The target was the WH1 domain of serine/threonine-protein phosphatase 4 regulatory subunit 3 from Tetraodon nigroviridis. Its site comprised a β-strand surface and neighboring loops, and the binder was an antibody Fv.

Target sequence: MTDTRRRVKVYTLNEDRQWDDRGTGHVSSGYVERFKGTSLLVRAESDGSLLLESKINPNTAYQKQQDTLIVWSEAENYDLALSFQEKAGCDEIWEKICQV

Starting Fv: VH: QVQLVQSGAEVKKPGASVKVSCKGSGYTFTNYGMHWVRQAPGQRLEWIGEIGPRSGKTYYNQKFKGRVTLTVDISASTAYMELSSLRSEDTAVYYCARPRGELSFSADLEVWGQGTLVTVSS VL: DVVMTQSPLSLPVTPGEPASISCRSSQSLLLLPGDYGLNWYLQKPGQSPQLLIYGASNRASGVPDRFSGSGSGTDFTLKISRVEAEDVGVYYCMQYYQLPLTFGQGTKVEIK

Computed backbone of the complex, before any changes:
């Protein structure tokens, strides 16, 4: 494990109001042409698959909680959370979100 | 600024229905869910249910299932709670409340209406 | 349903002194690492409830810093460091860990 700053768990909120663990991976931000915008990407540690590809939307009310959580609604009834291993990584991604 | 304004007090007989309105202002109505909570005299607060303002998806406390209907009128920025087959124990103040955040299942109820007293008596 | 139990149910206080209210849940309220589905509300006489604390420990907008929330798992506490006259009313905890949302019995805070 060479980059713990970018290490996150991805959660989705289910119908019972519980957060489902979708896996652990590494988050990055970058421009994605098909979205025509800066996006968050999470690549799974286990197999490199894409756990998350989400355009940063300036109209979305992202929340930073407990120094290590970023929570938002991707659509009605589709809430997401990133749980960072390190505060520094959360702060970096939060700054990228705020810049949009 | 952000406000929820409810319809006025109602007096009903057992077996009747009541429909309470809740008009939101000062915010984008479709960005937030709406919850309903009641309080009978001298009793604790009791959650009735919630409705998503775009989808109209509802979640009800099973205690009220079959008797409560939550709806929204997006064009009027107004939510409604209808309670049918009223009984004397339904006498309570009924509140609408909006969560602080825009998350689909937010329940940190920050903005409350002024309350609507519903009295059910024979 | 998650049962919420508050103590004390009545809390007479002297202005300027601290107050503490306990709330216990019948199961853990942990939602995400470090995040609990627990709110505190104050209902002043003749008014609608107002949100004081969300997520067990975060003060809501406009809430004075004399109010603080703490706790984890099943045991939660609201503290008022120095009670003021406008703090009278009934305090409720509420869980949003699962449906239906449920409230505690309330703690009536009043001036001695």
């Amino acid at each position: 494990m060479t980059d713990t700053r970018r290490r996150v768990k991805v959660y989705t909120l289910n119908e019972d109001r519980q957060w489902d663990d979708r896996g652990t991976g590494h988050v990055s931000s970058g421009y994605v042409e098909r979205f025509k915008g800066t996006s968050l990407l999470v690549r799974a540690e286990s197999d490199g698959s894409l756990l998350l590809e989400s355009k940063i939307n300036p109209n979305t009310a992202y929340q930073k909680q407990q120094d290590t959580l970023i929570v938002w609604s991707e659509a009605e009834n589709y809430d997401l959370a990133l749980s960072f291993q390190e505060k520094a990584g959360c702060d970096e991604i939060w700054e990228k979100i705020c810049q949009v | 600024q952000v406000q929820l304004v409810q319809s006025g007090a109602e007096v009903k007989k057992p077996g009747a229905s009541v429909k309470v309105s809740c008009k939101g202002s000062g915010y984008t109505f479709t960005n937030y869910g709406m919850h309903w909570v009641r309080q009978a005299p001298g009793q604790r607060l009791e959650w009735i249910g919630e409705i998503g303002p775009r989808s109209g998806k509802t979640y009800y406390n099973q205690k009220f299932k079959g008797r409560v209907t939550l709806t929204v009128d997006i064009s009027a920025s107004t939510a409604y709670m209808e309670l049918s087959s009223l009984r004397s124990e339904d006498t309570a103040v009924y509140y609408c409340a909006r969560p602080r955040g825009e998350l689909s299942f937010s329940a940190d109820l920050e903005v409350w209406g002024q309350g609507t007293l519903v009295t059910v008596s024979s | 349903d998650v049962v919420m139990t508050q103590s004390p149910l009545s809390l007479p206080v002297t202005p300027g002194e601290p107050a503490s209210i306990s709330c216990r849940s019948s199961q853990s309220l942990l939602l995400l690492p470090g995040d609990y589905g627990l709110n505190w509300y104050l209902q002043k006489p003749g008014q609608s409830p107002q949100l004081l604390i969300y997520g067990a420990s975060n003060r809501a907008s406009g809430v004075p810093d004399r109010f603080s929330g703490s706790g984890s798992g099943t045991d939660f506490t609201l503290k008022i460091s120095r009670v003021e006259a406008e703090d009278v009313g009934v305090y409720y905890c509420m869980q949003y860990y699962q449906l239906p949302l449920t409230f505690g019995q309330g703690t009536k805070v009043e001036i001695k």

Residues are numbered sequentially along each chain, not by an antibody scheme. The target's strands presented aromatic and aliphatic residues (Y11, L13, W19, L69, V71, W72) among polar ones (R17, Q63, Q65, D79), while its loops supplied E15, E76 and N77. All structures and all effects on binding described here were computed, not measured.

## Step 1

Light-chain L32G+D35N+L99A was applied to the starting design. L32 had rested against target Y11, W19, L69 and A81, D35 had grazed Q65 and L69, and L99 had contacted R17. The combination was predicted to impair binding severely. No reliable pose emerged, plausibly because two hydrophobic side chains were cut back at once.

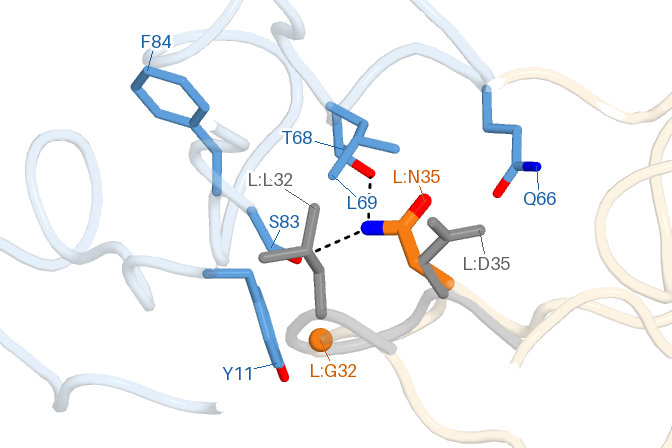
Light-chain L32G+D35N near target Y11, Q66 and L69, with the old binder overlaid on the new pose (old side chains gray, new orange, target residues blue). In every panel, a dashed line is a polar contact in that particular model; the text counts only contacts that most of the models share.

## Step 2

In heavy-chain R54E+L103F+F105L, the arginine had grazed target E76, the leucine had covered V71, W72, S73 and D79, and the phenylalanine had met L13, R17 and N77. As modelled, the set appeared to compromise binding. Heavy-chain L105 took over much of the former L103 site, and S104 lost hydrogen bonds. This shift, or repulsion between E54 and target E76, could have been responsible.

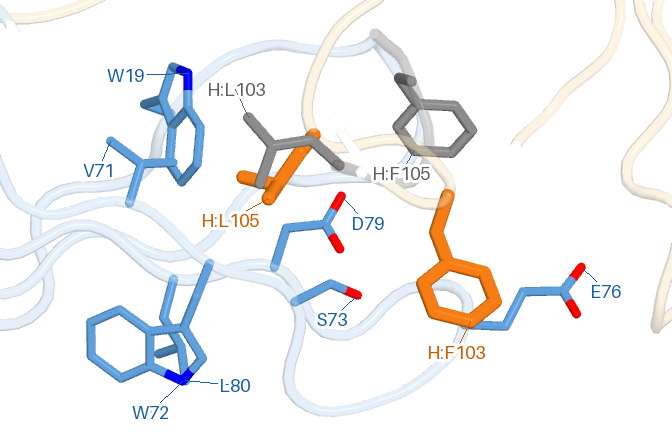
Heavy-chain L103F+F105L near target W19, V71 and S73, with the old binder overlaid on the new pose.

## Step 3

Heavy-chain F105Y added a hydroxyl to a ring lying against target L13, R17 and N77. The variant was predicted to bind more tightly and became the best design so far. Y105 contacted target L13 and W19, and its backbone hydrogen bond moved from R17 to D79. The more polar ring may have seated the loop better on this mixed surface.

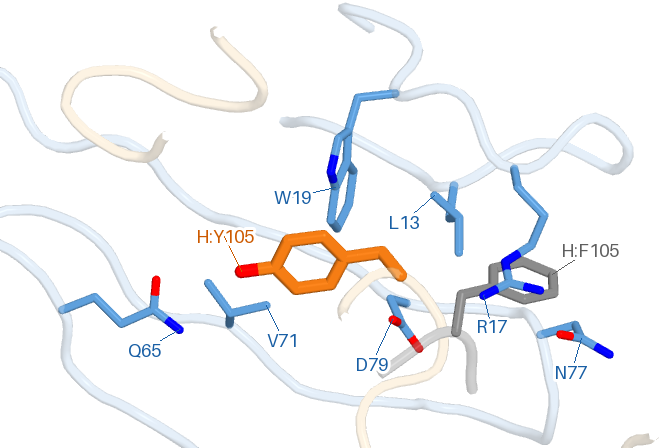
Heavy-chain F105Y with target L13, R17, W19 and D79.

## Step 4

Heavy-chain E102R reversed a charge in marginal contact with target A61 and S73. Its computed effect was negligible, and it was not kept. R102 met target A61 and hydrogen-bonded to the N59 backbone, peripheral contacts that were perhaps too solvent-exposed to matter.

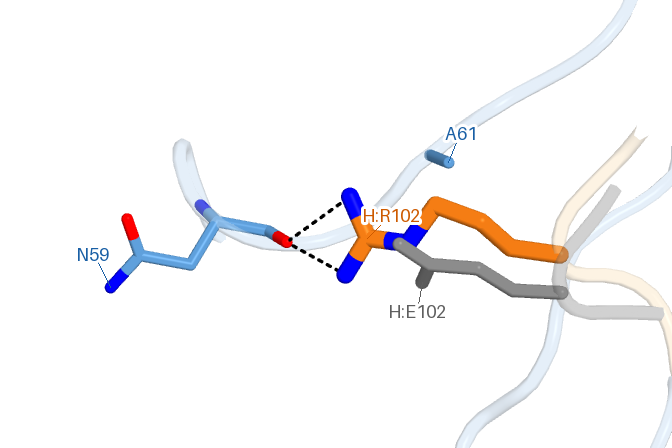
Heavy-chain E102R with target N59 and A61.

## Step 5

Heavy-chain S104Y+Y105L was combined with light-chain L32S. S104 had hydrogen-bonded to target R17, N77 and D79, Y105 had rested on L13 and W19, and L32 had occupied the patch around Y11. Predicted binding was much impaired. The complex could not be modelled confidently, and both crowding at 104 and lost hydrophobic contact were possible causes.

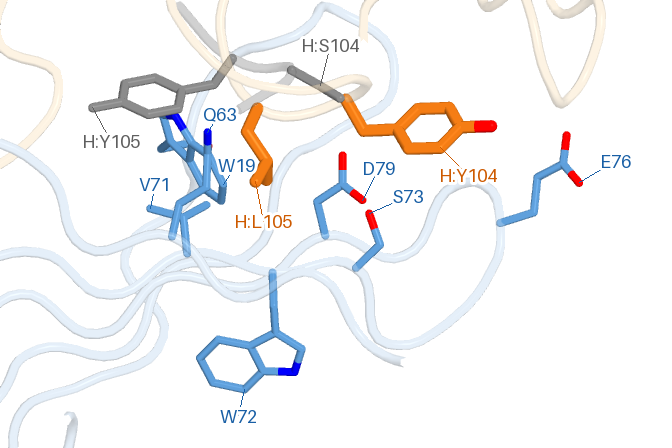
Heavy-chain S104Y+Y105L near target W19, V71 and D79, with the old binder overlaid on the new pose.

## Step 6

Light-chain L32I moved the branch point of the side chain touching target Y11, W19, L69 and A81. As computed, it appeared to weaken binding. I32 no longer reached target A81, and light-chain G34 lost its backbone hydrogen bond to Q66, suggesting that this patch selected for shape as well as hydrophobicity.

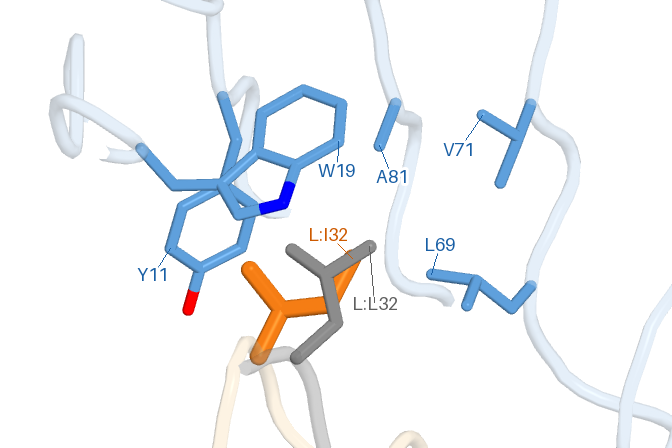
Light-chain L32I with target Y11, W19, L69 and A81.

## Step 7

Heavy-chain S104P accompanied light-chain L31I+L99F. The serine had bonded to target R17, N77 and D79, while L31 had touched W19 and L99 had touched R17. The variant was predicted to bind far more loosely and gave no dependable pose. Proline lacks an amide hydrogen and restricts the backbone, so it may have disrupted the loop's bonding, although it was not tested alone.

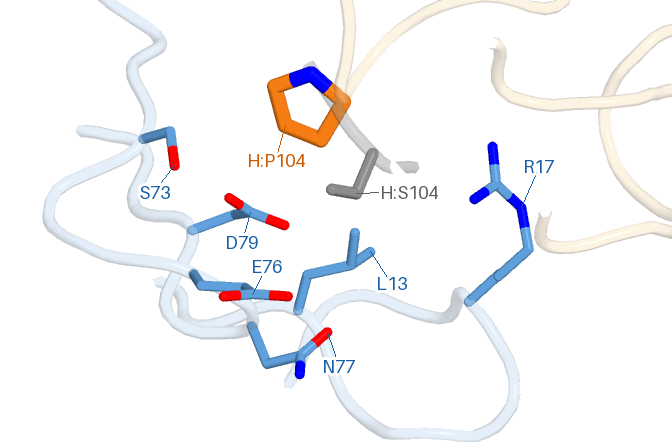
Heavy-chain S104P with target R17, N77 and D79.

## Step 8

Light-chain L31D replaced a leucine lying against target W19. The computed effect was strongly unfavorable. D31 still contacted the tryptophan and even hydrogen-bonded to it, but light-chain G34 lost its bond to target Q66. Stripping water from a carboxylate beside an aromatic ring likely cost more than the new bond returned.

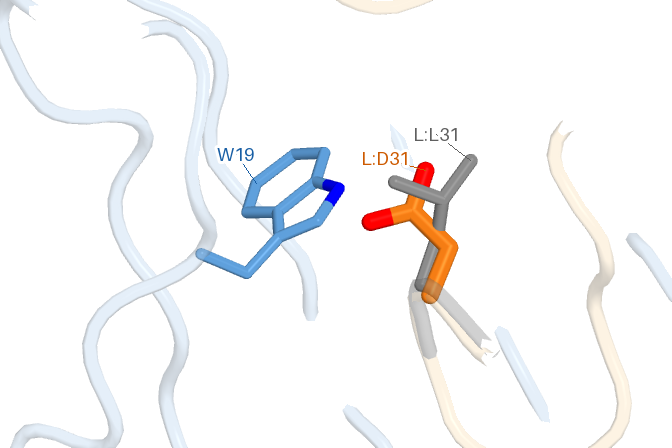
Light-chain L31D with target W19.

## Step 9

Light-chain L99F enlarged a residue in contact with target R17. It was predicted to improve binding slightly and was carried forward with heavy-chain F105Y. F99 kept the same partner, and its flat ring may have offered the arginine a better surface, possibly with some cation–π attraction.

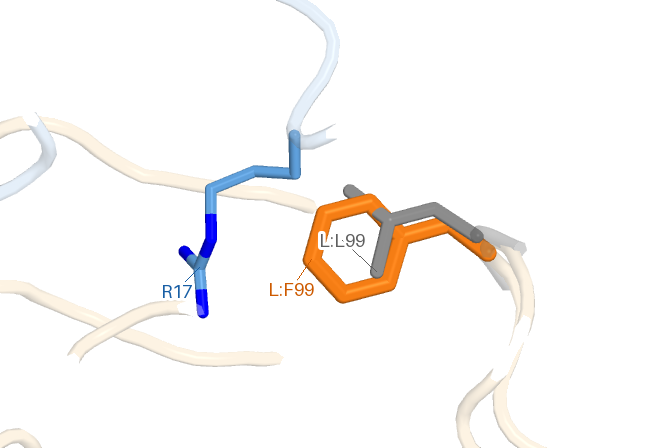
Light-chain L99F with target R17.

## Step 10

Heavy-chain Y59Q replaced a tyrosine that flanked target R17 and hydrogen-bonded to the E15 backbone. As modelled, it appeared to compromise binding severely. Q59 only grazed target E15, and heavy-chain S104 lost its backbone bond to R17. Glutamine apparently could reproduce neither the ring's surface nor the hydroxyl's reach.

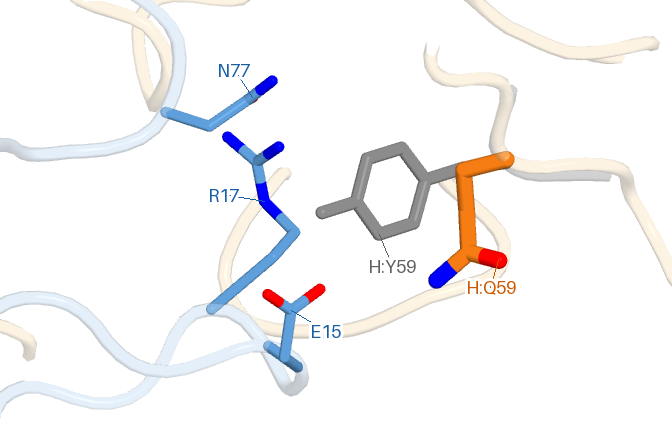
Heavy-chain Y59Q with target E15, R17 and N77.

## Step 11

Heavy-chain G52L added a side chain where glycine had scarcely reached target E76. The variant was predicted to bind about as before and was not retained. L52 lay against target E76 and N77, polar residues that presumably offered a leucine little hydrophobic reward.

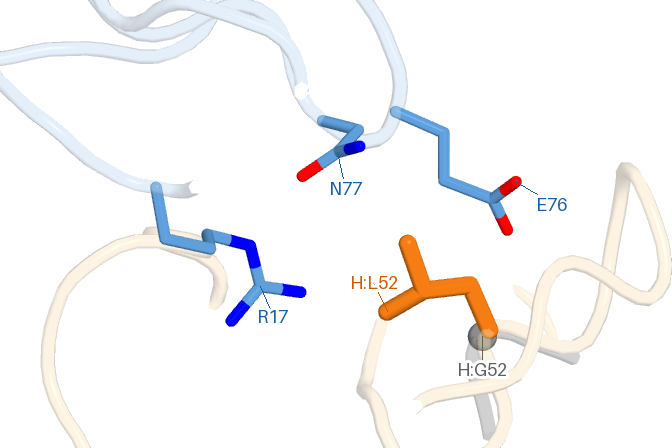
Heavy-chain G52L with target R17, E76 and N77.

## Step 12

Heavy-chain G52L+S104A was paired with light-chain L31I. G52 had bordered target E76, S104 had bonded to R17, N77 and D79, and L31 had touched W19. The computed effect was essentially null, leaving the best design so far unchanged. L52 again met target E76 and N77, while I31 drew away from W19. A104 lost the bond to target N77 but kept its backbone bonds, suggesting that the hydroxyl was dispensable.

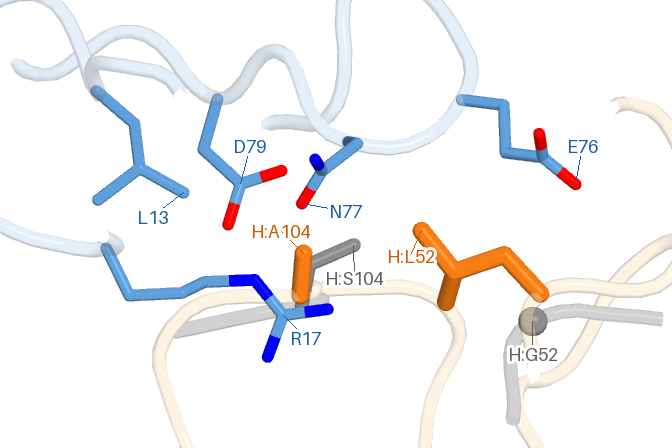
Heavy-chain G52L+S104A with target R17, E76, N77 and D79.

## Step 13

In heavy-chain R54Y+L103F+S104R, the arginine had engaged target E76, the leucine had covered Q63, V71, W72 and D79, and the serine had bonded to R17, N77 and D79. The set was predicted to impair binding greatly. Y54 scarcely reached target E76, and F103 kept the leucine's partners. R104 brought positive charge near target R17, which lost its salt bridge to heavy-chain E50, so repulsion may have contributed.

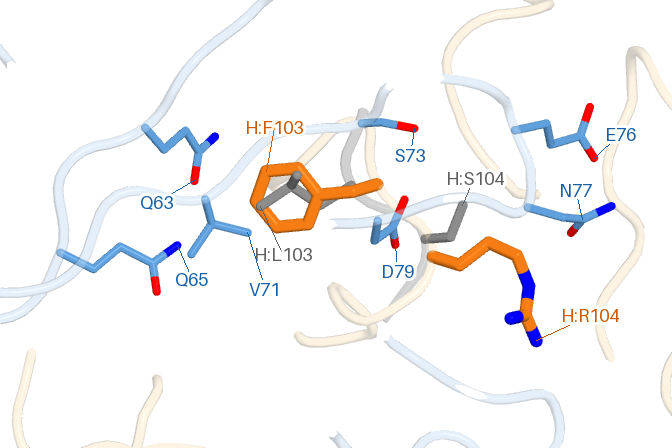
Heavy-chain L103F+S104R with target V71, E76, N77 and D79.

## Step 14

Light-chain L31V shortened the side chain resting on target W19. As computed, it appeared neutral, and it was set aside. V31 made only glancing contact with the tryptophan. Compared with aspartate in step 8, this suggested that staying nonpolar mattered more here than close packing.

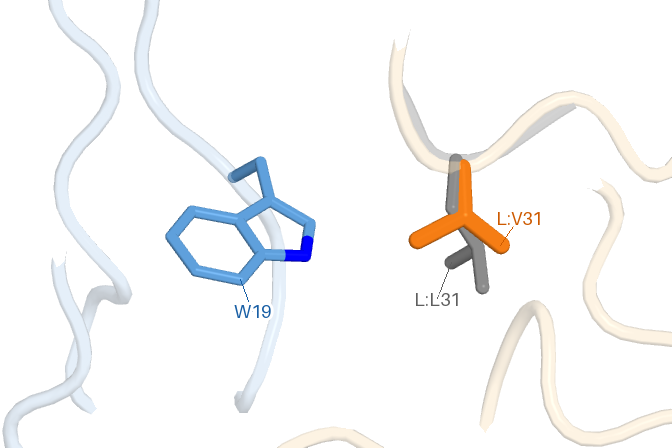
Light-chain L31V with target W19.

## Step 15

Heavy-chain Y105K joined light-chain G34Y+D35N. Y105 had contacted target L13, W19 and V71 and bonded to Q65 and D79; G34 had bonded to Q66, and D35 had skirted Q65 and L69. Much looser binding was predicted. K105 turned toward target E15 and R17, Y34 lost the Q66 bond, and N35 bonded to Q65. Vacating the hydrophobic patch and losing the heavy-chain E50 salt bridge were likely contributors.

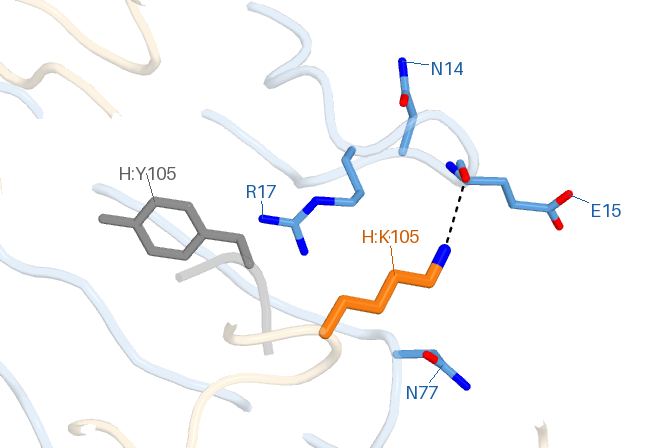
Heavy-chain Y105K near target E15, R17 and N77, with the old binder overlaid on the new pose.

## Step 16

Heavy-chain L103F alone replaced the leucine lying across target Q63, V71, W72 and D79. Its predicted effect was strongly unfavorable. The ring gained target A61, Y62 and S73, but heavy-chain E50 lost its salt bridge to R17, and heavy-chain R54 released E76. The extra bulk seemingly displaced the binder from more valuable contacts.

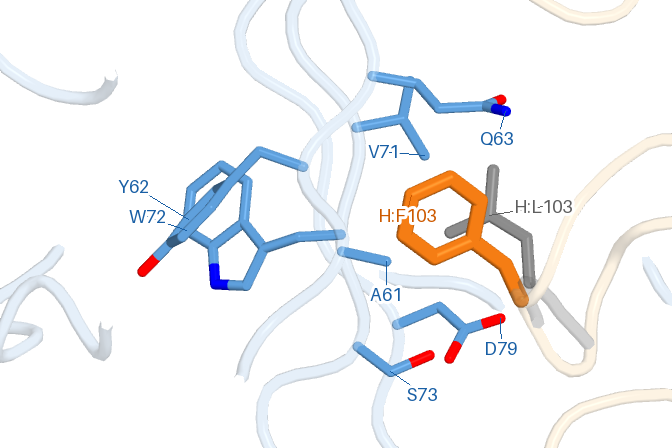
Heavy-chain L103F with target A61, Y62, Q63, V71 and W72.

## Step 17

Heavy-chain G101T+S104A was combined with light-chain L31V. G101 had grazed target Q63, S104 had bonded to R17, N77 and D79, and L31 had touched W19. The set was predicted to improve binding and gave the best design so far. A104 kept its backbone bonds and nestled against target R17 and N77, whereas T101 and V31 made only marginal contacts. These contacts did not clearly explain the gain. Threonine may have stiffened the loop, but no variant isolated it.

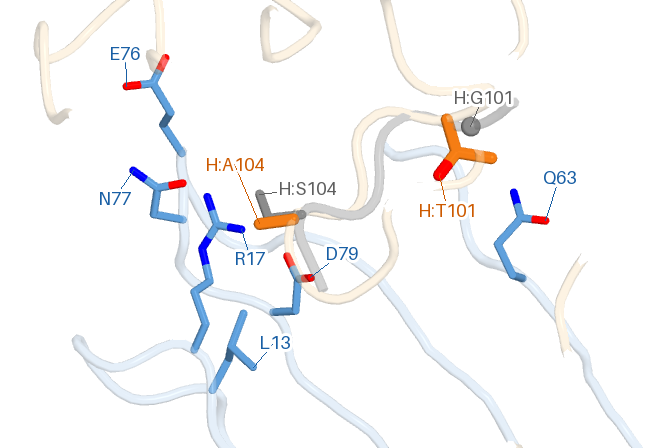
Heavy-chain G101T+S104A with target R17, Q63, N77 and D79.

## Step 18

Light-chain D35N removed a charge at the fringe of target Q65 and L69. As modelled, it appeared neutral, and it was not adopted. N35 hydrogen-bonded to target Q65 and Q66, perhaps merely replacing bonds that these groups would otherwise make with water.

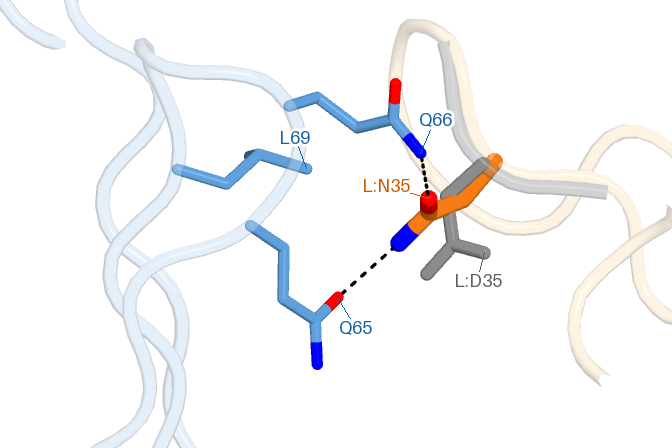
Light-chain D35N with target Q65, Q66 and L69.

## Resulting design and target preferences

The best design overall carried heavy-chain G101T+S104A+F105Y and light-chain L31V+L99F. It was predicted to bind far better than the starting Fv, with a confidently modelled interface.

Final Fv: VH: QVQLVQSGAEVKKPGASVKVSCKGSGYTFTNYGMHWVRQAPGQRLEWIGEIGPRSGKTYYNQKFKGRVTLTVDISASTAYMELSSLRSEDTAVYYCARPRTELAYSADLEVWGQGTLVTVSS VL: DVVMTQSPLSLPVTPGEPASISCRSSQSLLVLPGDYGLNWYLQKPGQSPQLLIYGASNRASGVPDRFSGSGSGTDFTLKISRVEAEDVGVYYCMQYYQFPLTFGQGTKVEIK

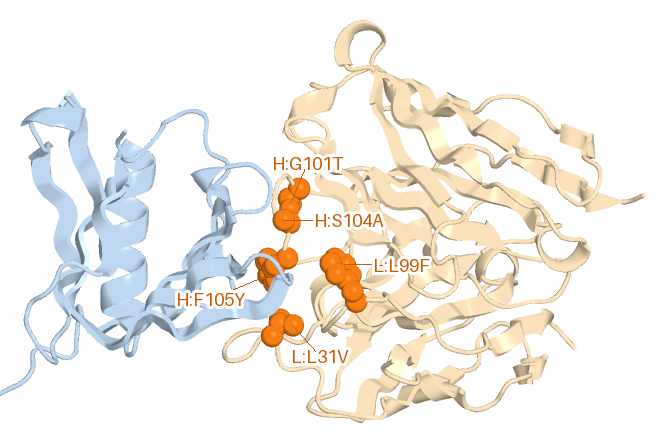
The whole final complex, with the target pale blue, the binder pale orange and side chains differing from the start shown as orange spheres.

The predictions favored a binder that surrounded target R17 with an acid at heavy-chain 50, tyrosine at heavy-chain 59 and, by a slight margin, phenylalanine at light-chain 99. Nearby, heavy-chain R54 and S55 held target E76, and heavy-chain K57 paired with target E15.

On the strands, they favored leucine at heavy-chain 103 against target V71 and W72, tyrosine at heavy-chain 105 against target L13 and W19, and leucine at light-chain 32 against target Y11, W19 and A81. Heavy-chain 104 was best kept small, with its backbone free to bond to target R17 and D79, while light-chain 31 accepted modest aliphatic side chains.

They disfavored phenylalanine at heavy-chain 103, glutamine at heavy-chain 59, isoleucine at light-chain 32 and aspartate beside target W19. Combinations that put proline or bulk at heavy-chain 104, shrank light-chain 32, or placed like charges near target R17 or E76 also fared poorly. Added contacts at the polar rim brought little predicted benefit compared with preserving the fit of these central residues.